Student: The target is NADH-quinone oxidoreductase subunit E.

Target sequence: MTFALSEASRAAIDREVAKYPEGQAVSAVMAGLRIAQEQNGWLSPEAIDAVAQHLNIPPMAAMEVATFYNMYDVKPVGRWKITVCTNLPCALSGGEQAAEYVKEKLGIGFNETTPDGRFTLKEGECMGVCGDAPAIIVNNTRLCSWMSRKRIDALLDELK

Starting minibinder: GKSRKEKLIELAKEFMKKKTKSKEKRKLFFYHFMQFLRKAEKTGRKVSEFEALFFMQEAEEMIKD

In silico complex, binder last:
């Protein structure tokens, strides 16, 4: 299969590159990988390579960044990545119970994807959202707070 | 005074203060910013204010819509 950055993704990456002095396009690699992941759903080797080629940096430099930060997915993920915060402060506020409910509802565990390809379930670290527990993050871009079973049901129904 | 980490957190608060009034978006911003900061700190290096600004810009992109 062949991956190519769309015109919109290339333009967005170019805008990020413009934030840096000439010759420092490598500084835009995080943004480039984010944009490619938004386009592709995950950072396949081809997507990482396309970002590296567009930024004119070594493919290994892009790979190092892609494997370093938790927001990147270098293995296939479903259309909706559901991250439940379960480390200790969030667990004390219902995060563990919410994670177990999502597992039961979707029929999968952490780091697994539903057979229809819709959902991948991830365990997340609590980084300042424990006051909102049970907290769920969708595709890194949406924080869902106080996720009761009813709210979880509604969220999963909403995410086609 | 303040540790370098505490100073970087204060800079991130100032950065986000001008960007949104939404508490949920601010919390999501700090979720990502702190992840970036923690990962960088695990390598044993000190994060500069310039690097922290870069992390703030990336975290800001994560809270759009």
């Amino acid at each position: 299969m062949t991956f190519a950055l769309s015109e919109a993704s290339r333009a967005a990456i170019d805008r990020e590159v413009a934030k840096y002095p000439e010759g420092q396009a490598v500084s835009a690699v995080m943004a480039g990988l984010r944009i490619a992941q938004e386009q592709n759903g995950w950072l396949s080797p081809e997507a990482i390579d396309a970002v590296a080629q567009h930024l004119n940096i070594p493919p290994m430099a892009a790979m190092e960044v892609a494997t370093f930060y938790n927001m990147y997915d270098v293995k296939p993920v479903g259309r909706w990545k559901i991250t439940v915060c379960t480390n200790l402060p969030c667990a004390l506020s219902g995060g563990e119970q919410a994670a177990e409910y999502v597992k039961e509802k979707l029929g999968i565990g952490f780091n697994e994807t539903t057979p229809d390809g819709r959902f991948t379930l991830k365990e997340g670290e609590c980084m300042g959202v424990c006051g909102d527990a049970p907290a769920i993050i969708v595709n890194n871009t949406r924080l869902c707070s106080w996720m009761s079973r009813k709210r979880i049901d509604a969220l999963l129904d909403e995410l086609k | 005074g303040k540790s370098r980490k505490e100073k970087l957190i204060e800079l991130a608060k100032e950065f986000m203060k001008k960007k949104t009034k939404s508490k949920e978006k601010r919390k999501l911003f700090f979720y990502h910013f702190m992840q970036f900061l923690r990962k960088a700190e695990k390598t044993g290096r000190k994060v500069s204010e310039f690097e922290a600004l870069f992390f703030m810009q990336e975290a800001e992109e994560m809270i759009k819509d």

Tutor: Every structure and outcome here comes from computational prediction, with nothing measured in an assay.

Student: What does E24M do to the binder?

Tutor: Predicted affinity is essentially unchanged. In the binder's second helix, methionine packs against target L143, which glutamate only grazes, but that contact alone makes little difference. The starting design remains the running best.

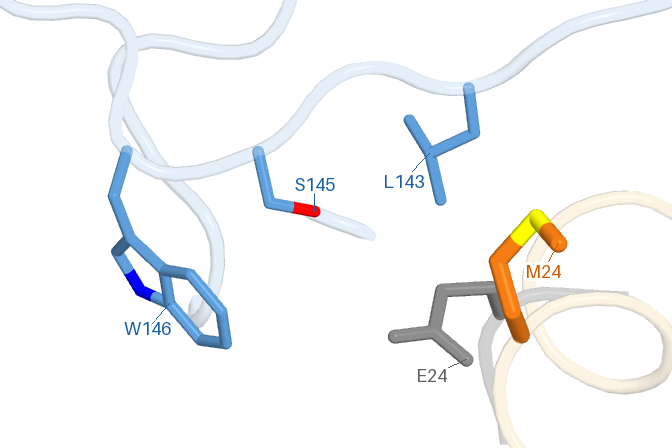
E24M near target L143, S145 and W146, with the old side chain gray, the new one orange and target residues blue. Each close-up shows one of several predicted models, with close polar atoms joined by dashes; the description keeps to bonds found in a majority of the models.

Student: What about E24M/H32W/A40L?

Tutor: This ranks higher and becomes the running best. W32 keeps histidine's hydrogen bond to the backbone of target N140 and spreads its larger ring onto N70 and M71. L40 packs on target F68, which alanine hardly reaches. Since E24M is neutral alone, the added bulk at 32 or 40 probably helps, though their shares are unknown.

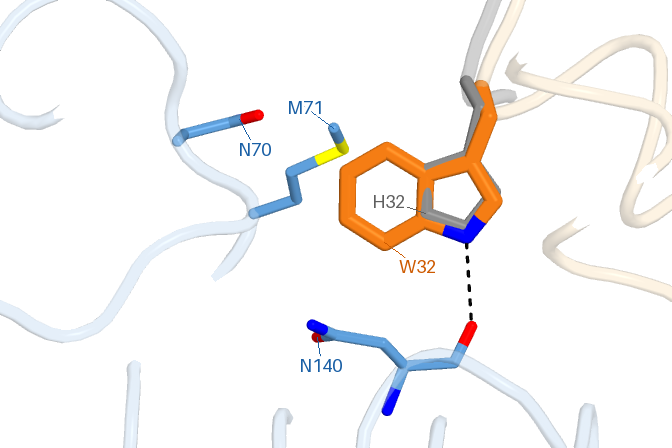
H32W beside target N70, M71 and N140.

Student: How does L28Q/M34F/F54Y fare?

Tutor: Predicted binding is much weaker, so we keep the running best. Q28 trades packing on target T141 for a hydrogen bond to its backbone, and F34 finds no lasting contact. In the binder's third helix, Y54 hydrogen-bonds to target S27 but loses M30. The new polar contacts may not repay the lost packing.

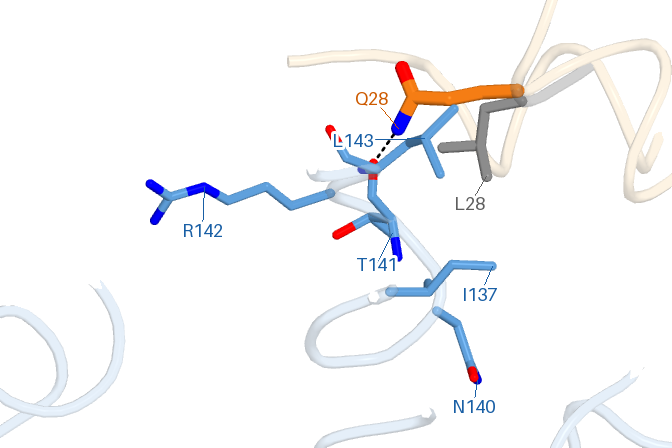
L28Q among target I137, N140, T141, R142 and L143.

Student: And M34L/F50H/Q57V?

Tutor: It ranks about level and is not adopted. L34 sits more fully against target M127, while V57 gives up glutamine's hydrogen bond to target Y20. Neither residue at binder position 50 makes steady contact. Small gains and losses may cancel.

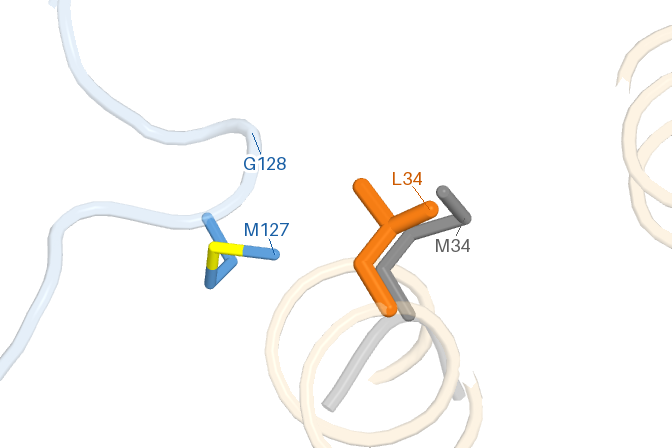
M34L next to target M127 and G128.

Student: What happens with L28Q alone?

Tutor: The calculation disfavors it. Glutamine again bonds to the backbone of target T141 and still touches L143, but this strand surface seems to prefer leucine, perhaps because an amide is costly to strip of water. The drop is smaller than with M34F/F54Y included, so that pair probably does additional harm. L28 stays.

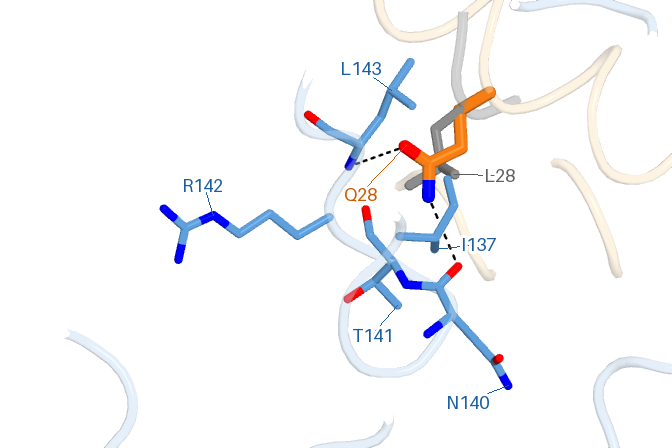
L28Q on its own, with target I137, T141 and L143.

Student: What is the effect of K39G?

Tutor: Predicted affinity decreases. Binder K39 lies along target F68 and Y69 and hydrogen-bonds to the F68 backbone, whereas glycine retains only a faint touch on F68. Lysine's long carbon chain and terminal amine both seem useful here, and glycine may also loosen the helix. We keep K39.

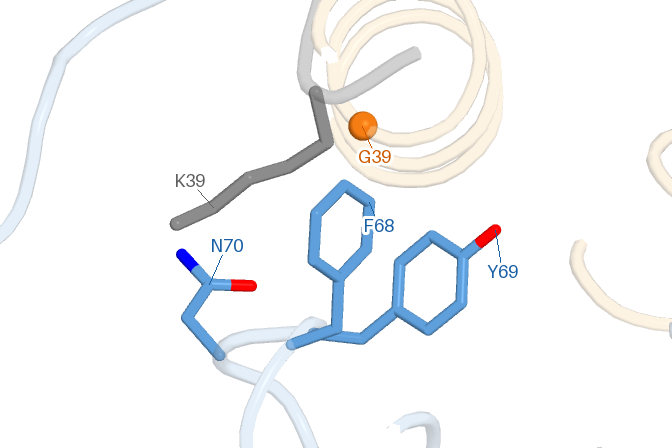
K39G facing target F68, Y69 and N70.

Student: How about F36Y/F54W/F55I?

Tutor: That ranks lower and is dropped. Y36 and W54 each lose target M30, and I55 no longer reaches either M30 or Y69. All three phenylalanines contact that methionine in the running best, so uncovering it is a plausible cause, though no single mutation can be blamed.

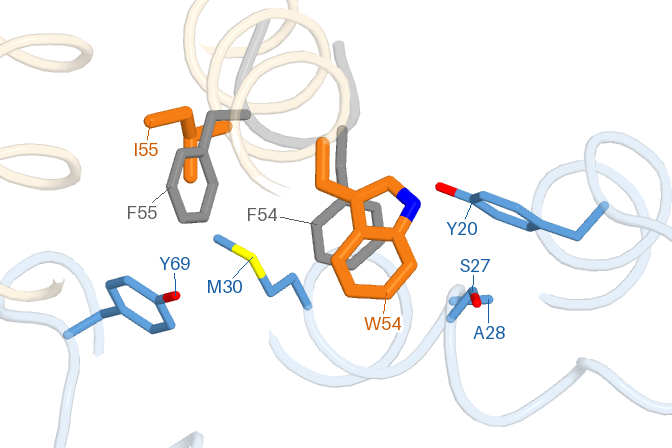
F54W/F55I with target Y20, S27, M30 and Y69.

Student: Where does M24E/R38K/E58A land?

Tutor: It is expected to reduce affinity, so the running best stands. E24 pulls away from target L143, and K38 keeps the salt bridge to target E125 but leaves M127. A58 loses glutamate's salt bridge to target R34 and its contacts with A31. Escaping the nearby negative charge of target E16 apparently does not compensate.

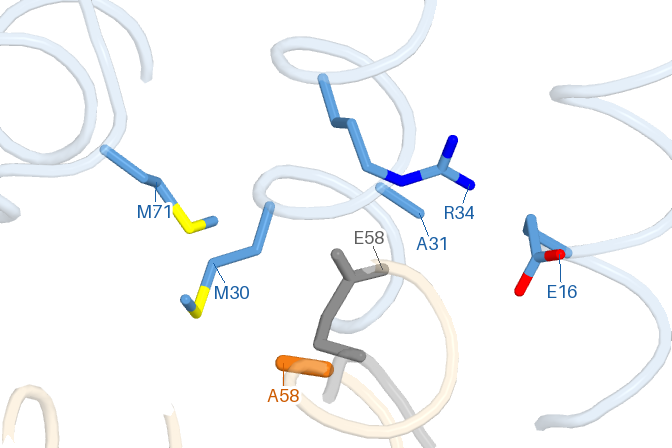
E58A near target E16, M30, A31 and R34.

Student: What comes of K27S/Q35A/F36V?

Tutor: It is strongly disfavored by the calculation and discarded. No reliable bound arrangement emerges, so I can only describe what is removed: K27's salt bridge to target D132, Q35's hydrogen bonds to target N70 and the E125 backbone, and F36's packing on target M30, Y69 and M71. Shortening all three may leave too little to hold the helix in place.

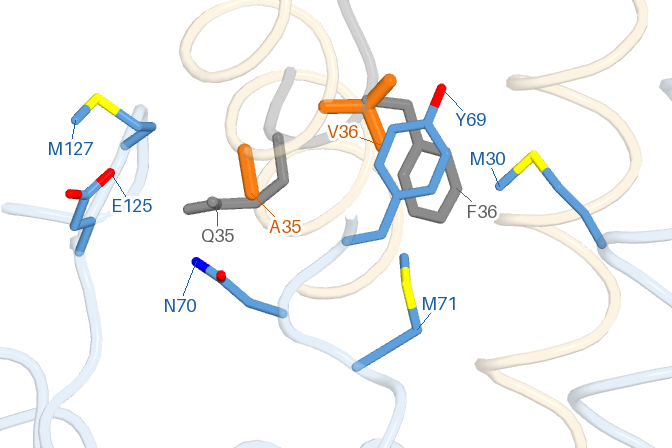
F36V/Q35A with target M30, Y69, N70, M71 and E125.

Student: And M24R/E58L/M62L?

Tutor: Predicted affinity falls sharply, and we keep none of it. R24 adds a hydrogen bond to the backbone of target L143. L58 still packs on target M30 and A31 but cannot pair with R34, while L62 keeps target M71 and exchanges N140 for R34. Binder E61 picks up a salt bridge to R34, yet that does not rescue the design.

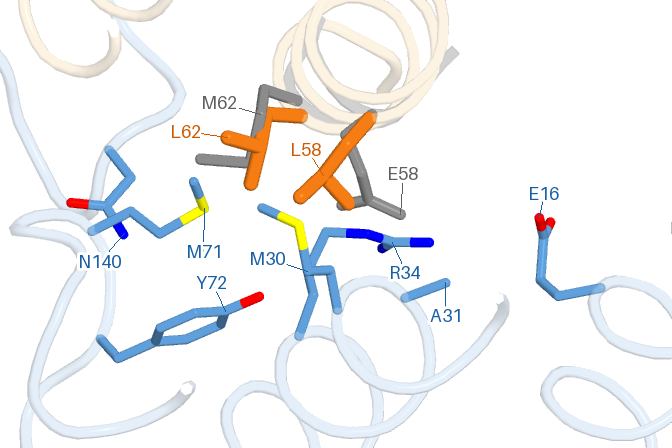
E58L/M62L around target M30, A31, R34, M71 and N140.

Student: What does F36I/L40F/E58V give?

Tutor: A far lower rank, leaving the running best in place. I36 holds only target Y69, losing M30 and M71. F40 contacts target Y69 instead of F68, and V58 retains only target M30. Binder F55 also loses its packing, which suggests that the whole hydrophobic cluster is disturbed.

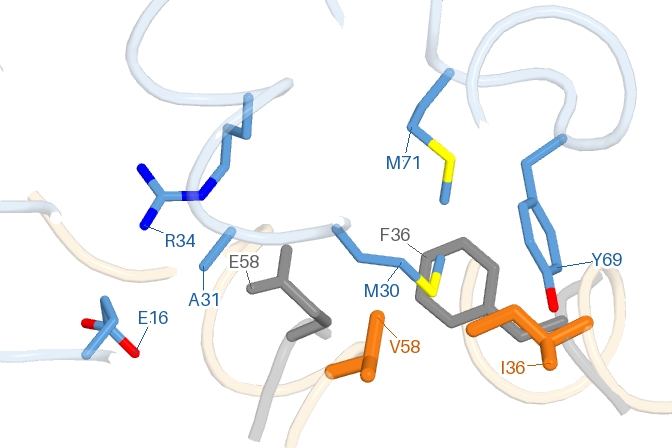
E58V/F36I with target M30, R34, Y69 and M71.

Student: How does K27N/Y31W/L40I turn out?

Tutor: Predicted binding is stronger, making this the running best. W31 reaches target C85 while keeping I137 and the hydrogen bond to the E125 backbone. I40 packs on target F68 as leucine does. N27 gives up the salt bridge to target D132, but binder K23 takes it over. This trial alone cannot assign the credit.

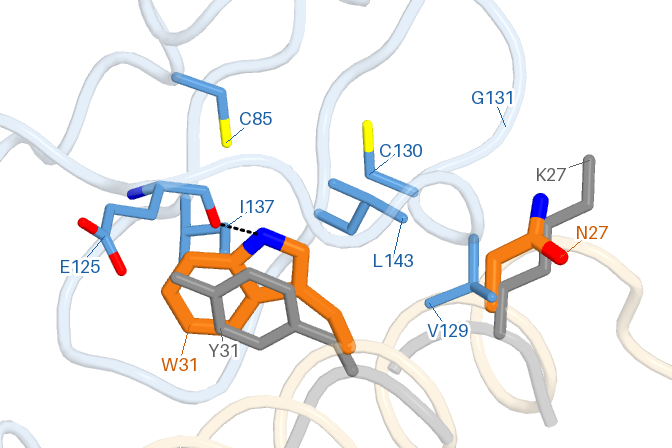
Y31W/K27N near target C85, E125, V129, I137 and L143.

Student: What if we go back with W31Y?

Tutor: Predicted affinity barely moves, and W31 is retained. Tyrosine packs on target C126 and I137, without the C85 contact or the E125 backbone bond. Either ring seems adequate, which points to K27N, L40I or both as the source of the previous gain.

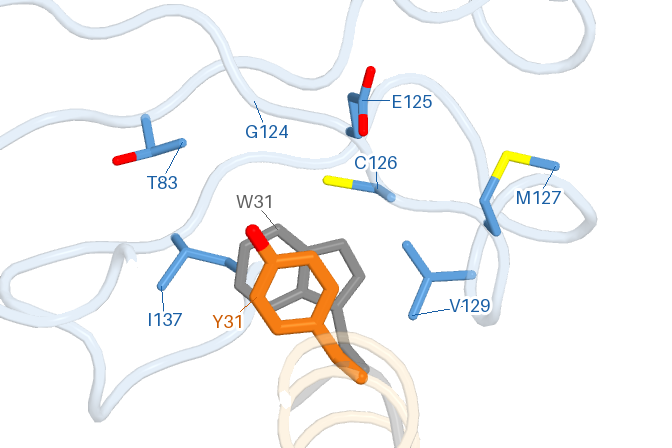
W31Y beside target E125, C126 and I137.

Student: What about M62V?

Tutor: It is expected to reduce affinity greatly, so M62 stays. Valine touches target R34 and N140 but loses M71. Methionine's long, flexible chain probably reaches where a short, branched one cannot. Reaching M71 may not be everything, though, since L62 does so in a design that also ranks far lower.

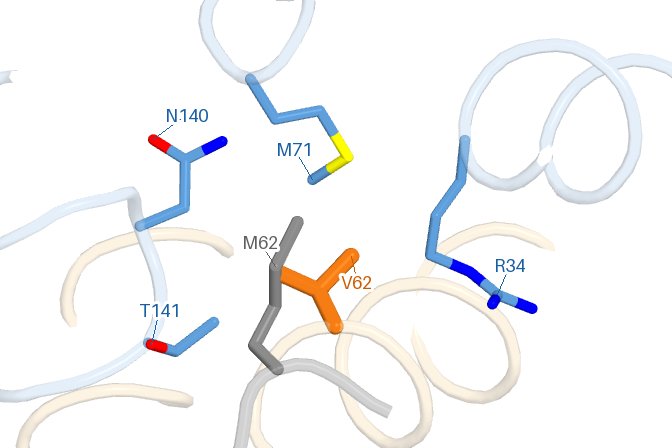
M62V among target R34, M71 and N140.

Student: And K23R/R38E/E58I?

Tutor: The calculation disfavors this set, and it is left behind. R23 keeps the salt bridge to target D132 and adds packing on W146, while I58 gains target M71. However, E38 and I58 lose their salt bridges to target E125 and R34, respectively. Charge pairing may matter more here than extra packing.

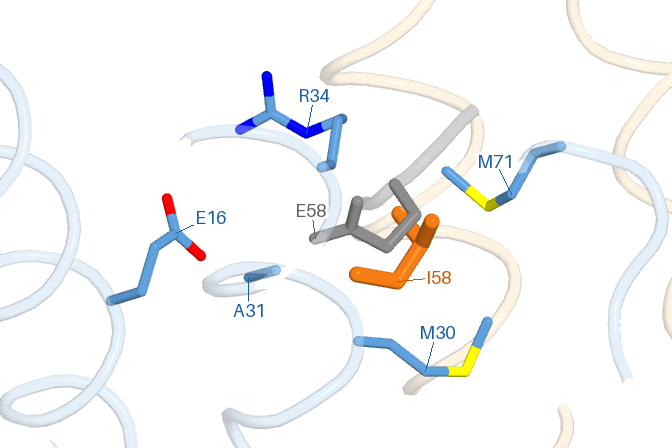
E58I with target M30, A31, R34 and M71.

Student: What does F54I do?

Tutor: Predicted affinity increases substantially, and this becomes the running best. Isoleucine packs on target Y20 and S27 just as phenylalanine does, and binder F50 now contacts S27 too. The smaller side chain may let the third helix settle closer, consistent with the lower ranks of designs carrying Y54 or W54. Still, the contacts hardly explain so large a gain.

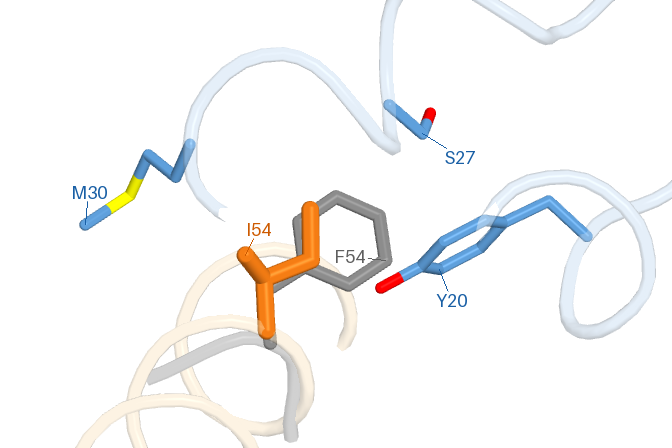
F54I against target Y20, S27 and M30.

Student: How does K23R/W31N/F36W compare?

Tutor: It ranks much lower and is not kept. R23 engages target D132 and W146. N31 hydrogen-bonds to the backbone of target M127 but loses C85 and I137, while W36 keeps only target Y69. Position 31 probably needs a ring, and extra size at 36 does not appear to substitute for phenylalanine's fit.

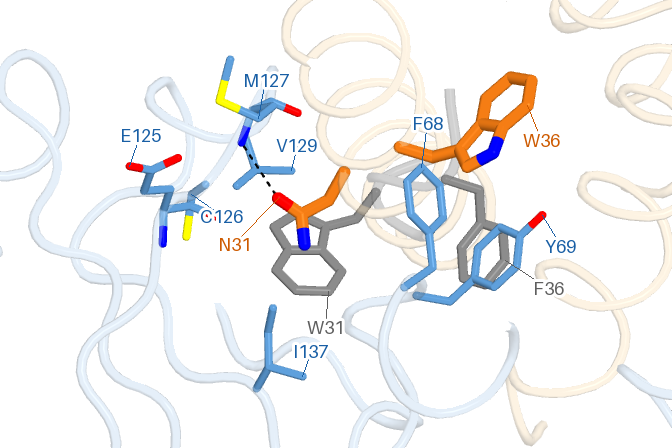
W31N/F36W with target Y69, C126, M127 and I137.

Student: What about F50K/F55I/E58D?

Tutor: Predicted binding is far weaker, so the running best holds. K50 leaves target Y20 and S27, and I55 leaves target M30 and Y69. D58 keeps the negative charge yet loses target A31 and the R34 salt bridge, presumably because it is too short. Much of the third helix's contact disappears together.

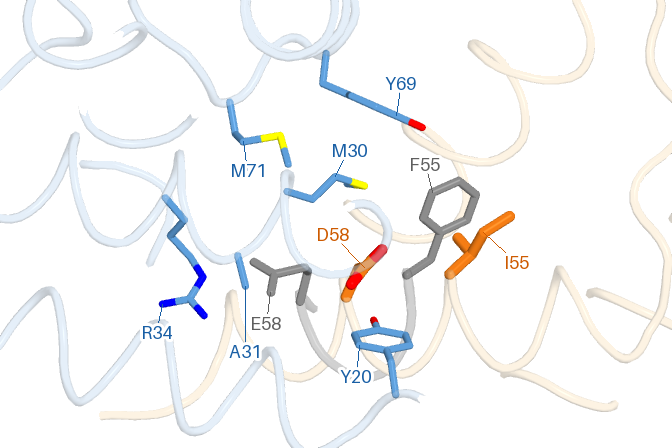
E58D/F55I near target M30, A31, R34 and Y69.

Student: Which design is best overall?

Tutor: The one from the F54I trial, carrying E24M/K27N/Y31W/H32W/A40I/F54I. It ranks far above the start, and its interface is predicted with confidence.

Final sequence: GKSRKEKLIELAKEFMKKKTKSKMKRNLFFWWFMQFLRKIEKTGRKVSEFEALIFMQEAEEMIKD

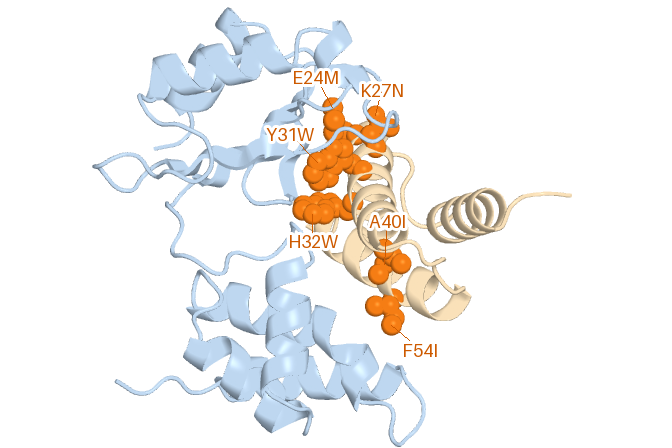
The final complex, with the target pale blue, the binder pale orange and side chains that differ from the start as orange spheres.

Student: So what does this target want from a binder?

Tutor: The predictions favor two helices with well-fitted hydrophobic side chains, supported by charge pairs. On the binder's second helix, they favor leucine at 28 against target T141 and L143, tryptophan or tyrosine at 31 against target I137, and lysine at 39 along target F68 and Y69. The best design also has W32 over target N70, M71 and N140, and I40 on target F68, though neither is tested alone.

On the third helix, they favor isoleucine at 54 against target Y20 and S27, and methionine at 62 against target M71. Binder F36 and F55 cover target M30 and Y69, binder E58 pairs with target R34, and binder R38 with target E125. Every design replacing one of those four ranks lower, although always with other mutations present.

The predictions argue against trading hydrophobic packing for a hydrogen bond at 28 or 31, shortening 39, 58 or 62, and putting bulky rings at 54.